Researcher: The target is a stress-response A/B barrel domain-containing protein from Actinomycetes, possibly one domain of it: MIVNLLRFRFRDDVTEAGRDAVLAAMRRTAGVESAAFGTVGRDLGDPAEGYTHAYCVGVADIAALERYLHDPVHLAGDDVILPSLARLSAVRFTDDADPETGAKMGELVRAKLEKYPDWERQLKAIPA

The starting design is a 68-residue minibinder: KASERFDAALDFAEEAFNEALKRGDDDAFDFAIFLLERLADEYGDNPEYKRRAKRFISEFRREWEKSK

Predicted starting complex, target first:
Amino acid sequence: MIVNLLRFRFRDDVTEAGRDAVLAAMRRTAGVESAAFGTVGRDLGDPAEGYTHAYCVGVADIAALERYLHDPVHLAGDDVILPSLARLSAVRFTDDADPETGAKMGELVRAKLEKYPDWERQLKAIPA
Amino acid sequence: KASERFDAALDFAEEAFNEALKRGDDDAFDFAIFLLERLADEYGDNPEYKRRAKRFISEFRREWEKSK
């Protein structure tokens, strides 16, 4: 299992309707075929860290991760999601014993950045 | 595929619009239109995608006026 855990906060100029649409897009992204599980909701951590919400998806293996990263629903969802974010943190972890899993994941992410420069641009525009 | 990504983006805009109709919410309507306008701009080099996005804008505006 490879897990992608995001913590995020919306920009102040996003309306309630905009936040609802982004959360709906995240729920659809978390429910794509390649996702073994996924959810999105309120961040229950320390508010001083600057996050209000979290998104979590798990994929079974590297093959599923590749399908997840390139899913047209996920890519289109990110076009709705990423421009609305004022802050984003990403943590990835795995229970896979294969020592090459991290390197294989890194290759898939790098390939996605190269293939979709608009996705990379949107992601990098989010303040640290 | 670019066509599948474009179709999914239209689906997201349609979902936002259907929610606007259900709630009678002007901000939700404006957001659905914003999604389609951005889609038309981003895919503007493809005349077919641009036409489809603009067609959806026209239909959403028409249905919105009928709902008032």

Where do they meet?

Modeller: On a mostly helical target surface, where small and nonpolar residues such as Ala21, Ala25, Val73, Ala76, Gly77 and Val80 lie among the charged Asp20, Arg28, Asp79 and Asp118. The binder covers it mainly with its first two helices. All structures and binding outcomes here are computed, not measured. Each step mutates the binder and is compared with the template, the best design so far.

Researcher: What does Glu4→Ile + Phe12→Met do?

Modeller: Predicted affinity is much lower. In the template, loop residue Glu4 rests on the target's Pro72, while Phe12 in helix 1 lies against target Ala25, Arg28, Ala76, Gly77 and Val80. The variant has no reliable pose. Flexible methionine may cover that patch less well than a flat ring, but the two mutations cannot be separated.

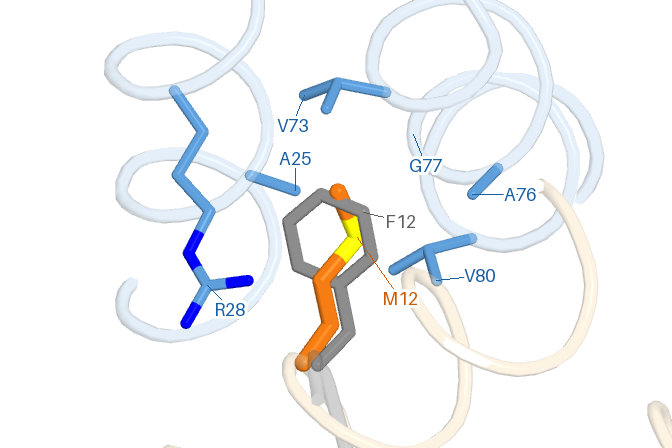
Phe12→Met near target Ala25, Arg28, Ala76 and Val80, with the old side chain gray, the new one orange and target residues blue. In every panel, a dashed line is a polar contact in that particular model; only those that persist from model to model count as bonds in the text.

Researcher: And Glu42→Lys, in helix 2?

Modeller: It is superior by the score. Glutamate placed a negative charge beside the target's Asp79 and Asp118, whereas lysine forms salt bridges with both and leans against Asp79. Turning repulsion into attraction is the likely gain. Lys42 enters the template.

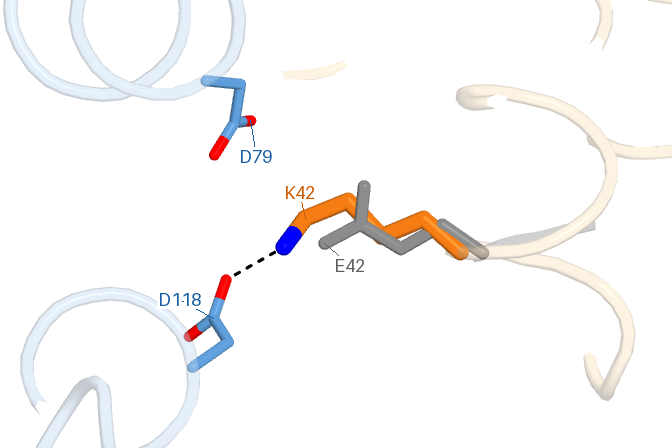
Glu42→Lys with target Asp79 and Asp118.

Researcher: What about Asp25→Glu + Ala28→Asn + Arg38→Gln?

Modeller: Predicted affinity falls sharply, and the binder's placement becomes uncertain. Its Asp25, in a loop, and Ala28, in helix 2, only grazed target Ala17. Arg38, further along helix 2, hydrogen-bonded to the backbone of target Asp79 and touched Pro83. Shorter, neutral glutamine may not replace it, though any of the three could be responsible.

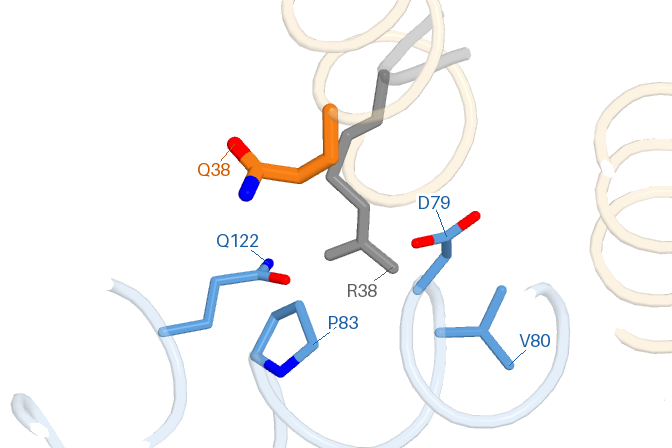
Arg38→Gln with target Asp79, Val80, Pro83 and Gln122.

Researcher: How does Ala9→Leu + Arg23→Glu + Asp25→Glu fare?

Modeller: It is inferior by the score. In helix 1, Leu9 reaches target Asp79 where alanine just brushed Ala76. Positions 23 and 25 lose their faint contacts with target Asp20 and Ala17. Binder Arg5 shifts toward target Pro72 and Tyr116, giving up Ala76 and its salt bridges to Asp79 and Asp118, while binder Arg38 gains a bridge to Asp79. The lost pairings, or a new acid near Asp20, may explain the drop.

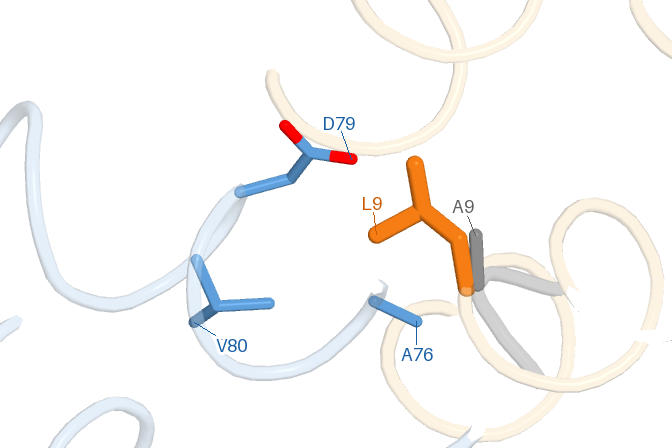
Ala9→Leu with target Ala76, Asp79 and Val80.

Researcher: What happens with Ala8→Met + Asp11→Met + Ala28→Ser?

Modeller: Predicted affinity is far lower, with no dependable pose. In helix 1, Ala8 sat against target Val73 and Asp11 lay at the edge of target Arg28; binder Ala28 skimmed Ala17. Methionine might crowd position 8 or remove a useful charge at 11, but neither effect is isolated.

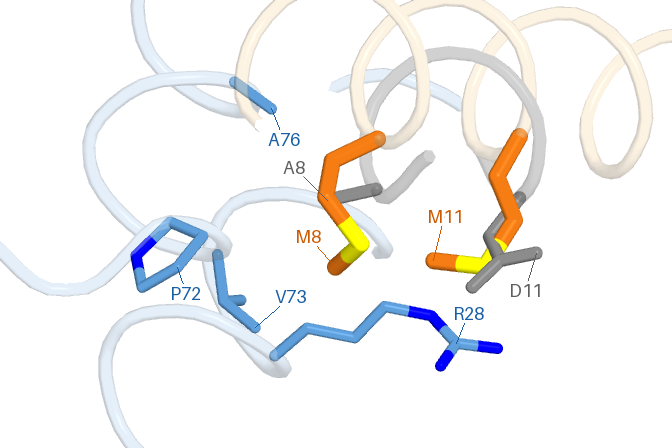
Ala8→Met + Asp11→Met with target Arg28, Pro72, Val73 and Ala76.

Researcher: And Glu63→Arg?

Modeller: The score is essentially unchanged. This helix 3 position has no lasting contact with the target as either residue, so the reversed charge apparently has nothing to act on. The template keeps Glu63.

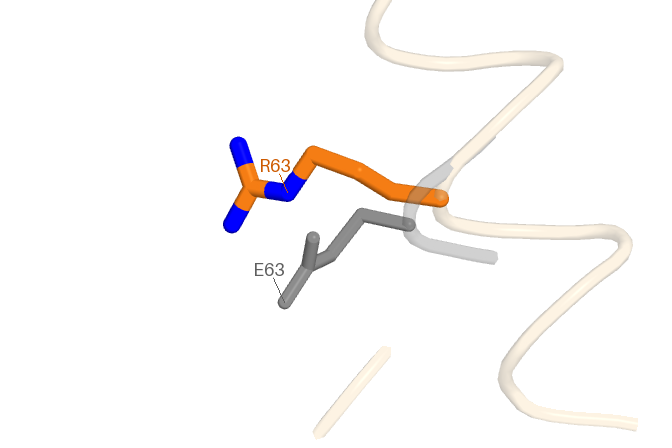
Glu63→Arg, with no target residue close enough to draw.

Researcher: What comes of Glu15→Leu + Arg23→Gln?

Modeller: The pair is greatly inferior by the score and yields no trustworthy pose. Glu15, in helix 1, lay against target Arg28 and formed a salt bridge with it, while Arg23 only just reached target Asp20. Both mutations remove a complementary charge. The firmer Glu15 contact is the likelier loss, though that is an inference.

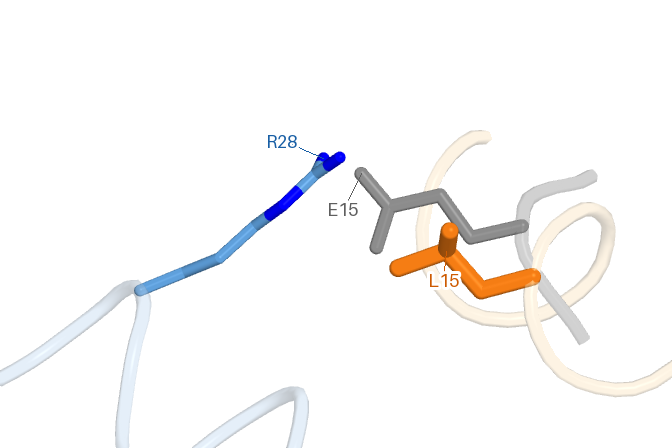
Glu15→Leu with target Arg28.

Researcher: How about Ala9→Ser + Ala28→Leu + Arg38→Lys?

Modeller: Predicted affinity stays about level. Ser9 brushes target Ala76 and Asp79, and Leu28 turns a glancing contact with target Ala17 into real packing. Lys38 keeps the positive charge but loses arginine's hold on the Asp79 backbone and Pro83. Gain and loss may cancel, or both may be minor. None is carried forward.

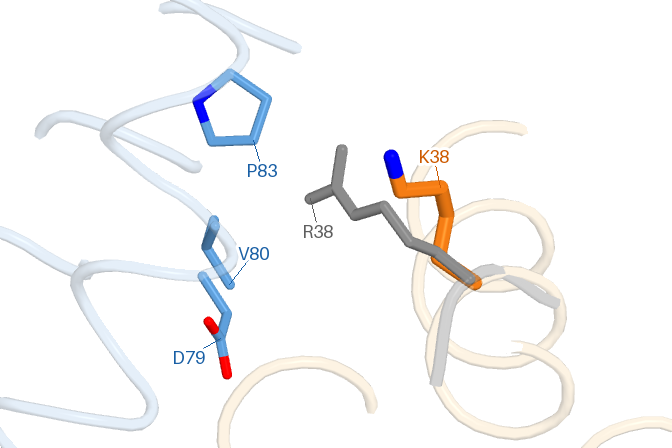
Arg38→Lys with target Asp79, Val80 and Pro83.

Researcher: What does Phe12→Trp do?

Modeller: It sends predicted affinity far lower, and no reliable pose remains. Phenylalanine fitted against target Ala25, Ala76 and Gly77, between Arg28 and Val80. Tryptophan is also aromatic, so this single mutation suggests that the patch is selective about size and shape.

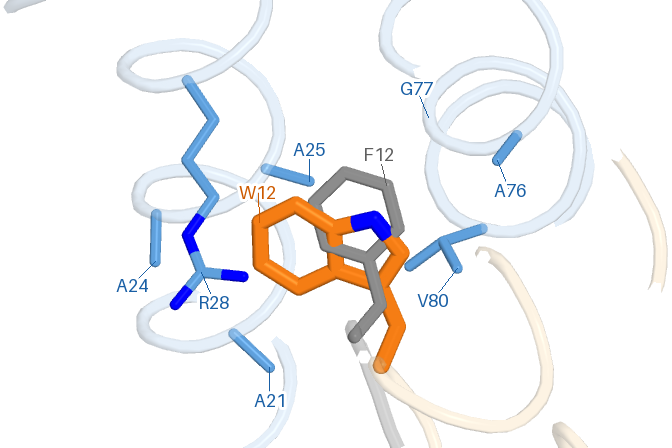
Phe12→Trp with target Ala25, Arg28, Ala76, Gly77 and Val80.

Researcher: And Phe12→Gln + Asp27→His + Lys42→Met?

Modeller: That is far inferior by the score, with the complex left uncertain. Glutamine puts a polar amide where the ring covered a largely nonpolar patch, and methionine cannot form Lys42's salt bridges to target Asp79 and Asp118. Asp27, in helix 2, hardly touched target Ala17. The first two are plausible causes, in unknown shares.

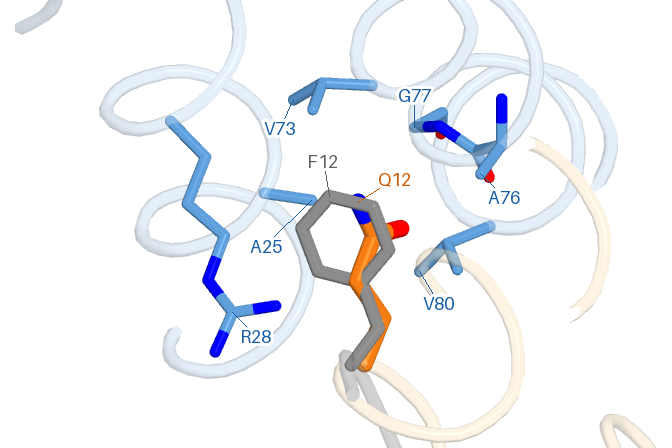
Phe12→Gln with target Ala25, Arg28, Val73, Ala76, Gly77 and Val80.

Researcher: What about Asp25→Asn + Phe34→Asn?

Modeller: Predicted affinity is higher. Asn25 grazes target Ala17 just as aspartate did, and position 34, in helix 2, has no steady target contact before or after. Binder Asp27 now settles against target Thr15. Removing a charge from an acidic loop might help it settle, but the contacts do not clearly explain the gain. Both mutations join the template.

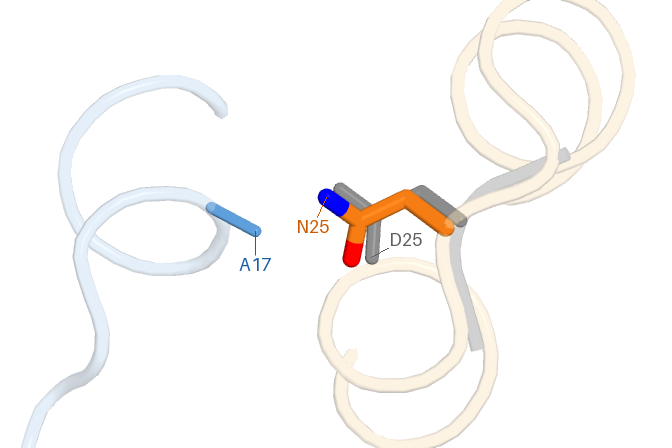
Asp25→Asn with target Ala17.

Researcher: How does Asp11→Glu compare?

Modeller: It comes out about even by the score. The longer acid forms a salt bridge with target Arg28, which aspartate only skirted, but binder Glu15 stops packing against that arginine. One contact may simply be traded for another, and Asp11 stays.

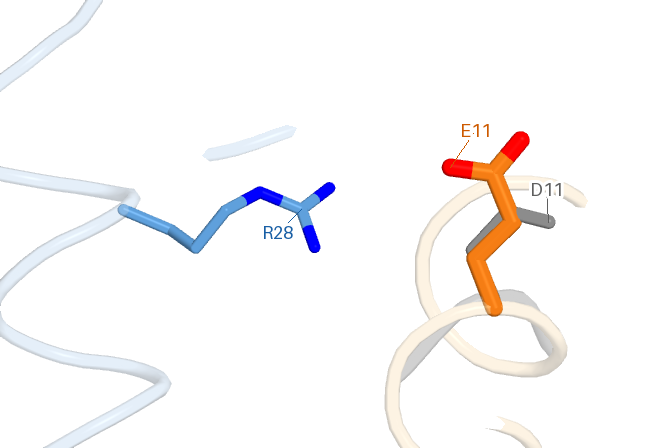
Asp11→Glu with target Arg28.

Researcher: And Phe12→Asp?

Modeller: Predicted affinity is much lower. Aspartate gains a salt bridge to target Arg28 but gives up the ring's packing across Ala25, Val73, Ala76, Gly77 and Val80. Binder Glu15 and Arg38 also lose their packing against target Arg28 and Pro83, respectively. A charge pair seems a poor substitute for covering this nonpolar surface.

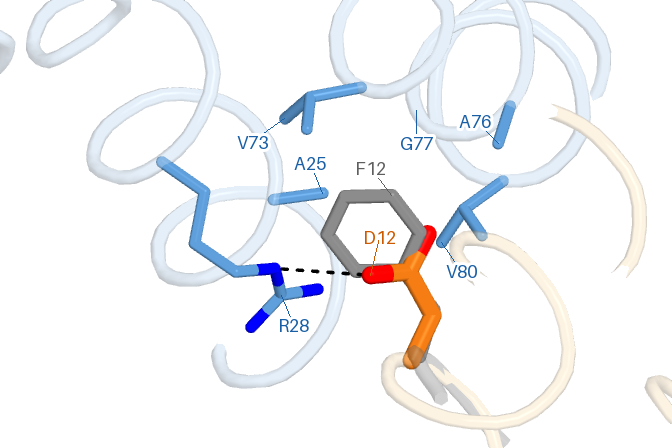
Phe12→Asp with target Ala25, Arg28, Val73, Ala76, Gly77 and Val80.

Researcher: What does Glu4→Ser give?

Modeller: A design superior by the score, so Ser4 is carried forward. Glutamate lay against target Pro72, and serine scarcely reaches it, so added contact is not the explanation. Shedding a charge may help, or serine may suit the start of helix 1, since it often caps helices.

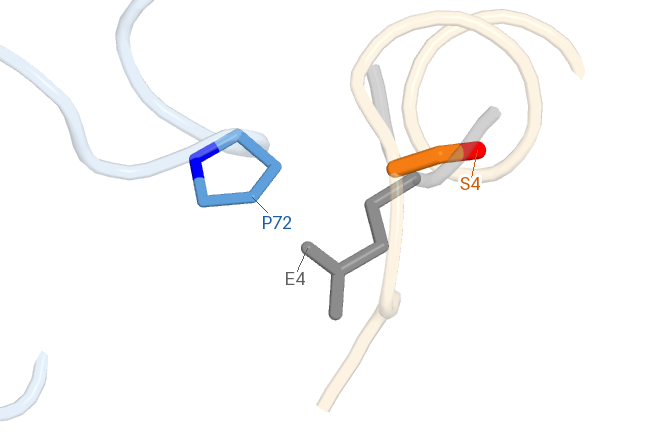
Glu4→Ser with target Pro72.

Researcher: What about Lys42→Pro?

Modeller: Here predicted affinity is lower. The salt bridges to target Asp79 and Asp118 give way to a faint touch on Asp118, and binder Phe12 loses contact with target Val73. Proline has no charge to offer these acids and, lacking a backbone NH, may also disturb helix 2.

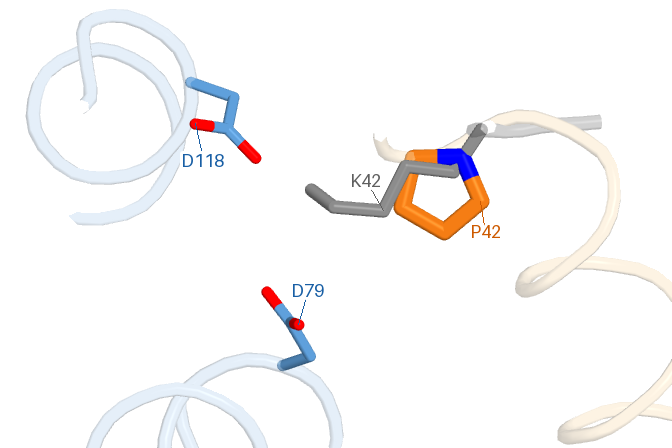
Lys42→Pro with target Asp79 and Asp118.

Researcher: And Ser4→Tyr + Ala8→Trp + Lys42→Asn?

Modeller: The combination is far inferior by the score and has no credible pose. Large rings replace small residues beside target Pro72 and Val73, while neutral asparagine forfeits the salt bridges to Asp79 and Asp118. Crowding at position 8 would fit the earlier methionine result, but both variants carry other mutations.

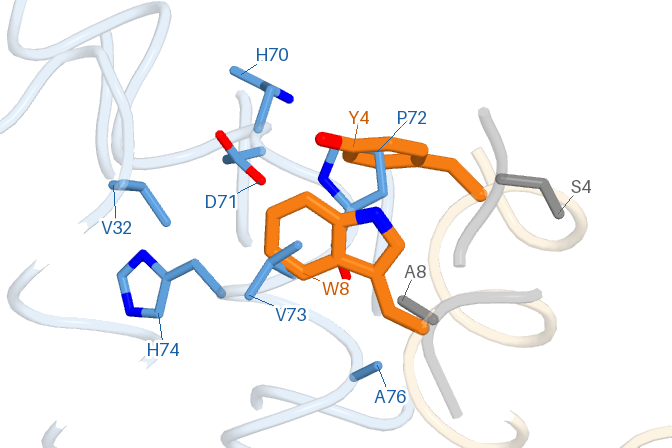
Ala8→Trp + Ser4→Tyr, laid onto the template's pose, with target residues including Pro72, Val73 and Ala76.

Researcher: What happens with Ala9→Leu + Phe31→Trp + Arg61→Glu?

Modeller: Predicted affinity is higher, and all three enter the template. Leu9 packs against target Ala76 and Asp79, where alanine made only a light touch. In helix 2, Trp31 keeps phenylalanine's contacts with target Gly18, Ala21 and Val80 and adds Val22. Position 61, in helix 3, stays off the target, and binder Phe12 loses Val73. Fuller packing probably helps, but no single mutation earns the credit: Leu9 also appeared in a variant that scored worse.

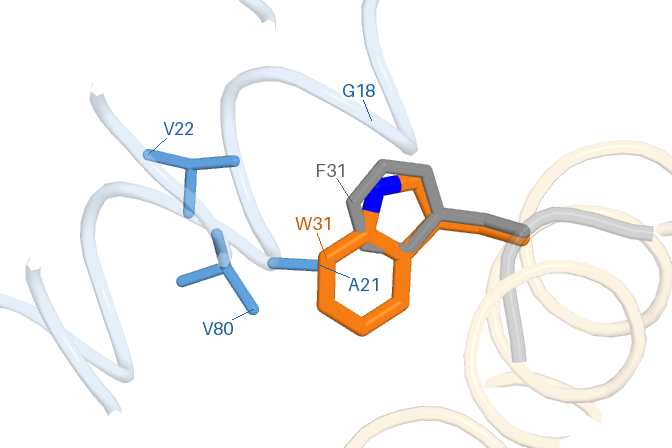
Phe31→Trp with target Gly18, Ala21, Val22 and Val80.

Researcher: And Asp7→Glu?

Modeller: The score barely moves. Neither acid holds a contact with the target from this helix 1 position, and the charge is the same. Asp7 remains.

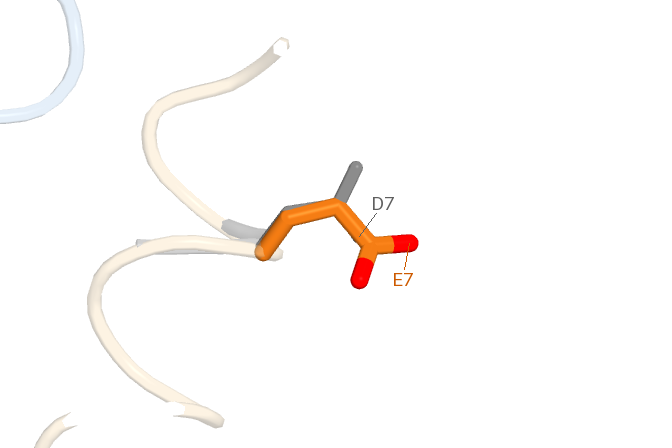
Asp7→Glu, with no target residue near enough to draw.

Researcher: Which design is best overall?

Modeller: The one carrying Glu4→Ser + Ala9→Leu + Asp25→Asn + Phe31→Trp + Phe34→Asn + Glu42→Lys + Arg61→Glu. Its predicted affinity is far higher than the starting design's, and its modelled interface is confident.

Its sequence is: KASSRFDALLDFAEEAFNEALKRGNDDAFDWAINLLERLADKYGDNPEYKRRAKRFISEFEREWEKSK

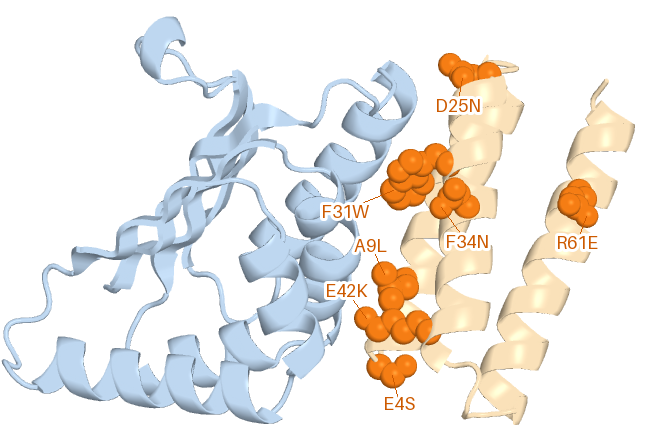
The final complex, with the target pale blue, the binder pale orange and side chains that differ from the start as orange spheres.

Researcher: So what does this target want from a binder?

Modeller: The predictions favor a closely fitted nonpolar center. Binder Phe12 covers target Ala25, Ala76, Gly77 and Val80. Around it, Ala8 meets target Val73, Leu9 meets Ala76, Leu35 meets Val80, and Trp31 reaches from Gly18, Ala21 and Val22 to Val80. The support for Leu9 and Trp31 comes only from a combined step.

At the edges, they favor complementary charges: binder Lys42 and Arg5 for target Asp79 and Asp118, binder Asp11 and Glu15 for target Arg28, and binder Arg23 for target Asp20. Of these, Lys42 has the most direct support. Binder Arg38 adds a hydrogen bond to the Asp79 backbone, and a small serine suits position 4.

They argue against replacing Phe12, even with a larger ring or an acid that pairs with Arg28, and against an acid or proline at position 42. Less certainly, they disfavor bulk at position 8 and removing the charges at 15 and 23. Single mutations off the interface, at 7 and 63, leave predicted affinity about where it was.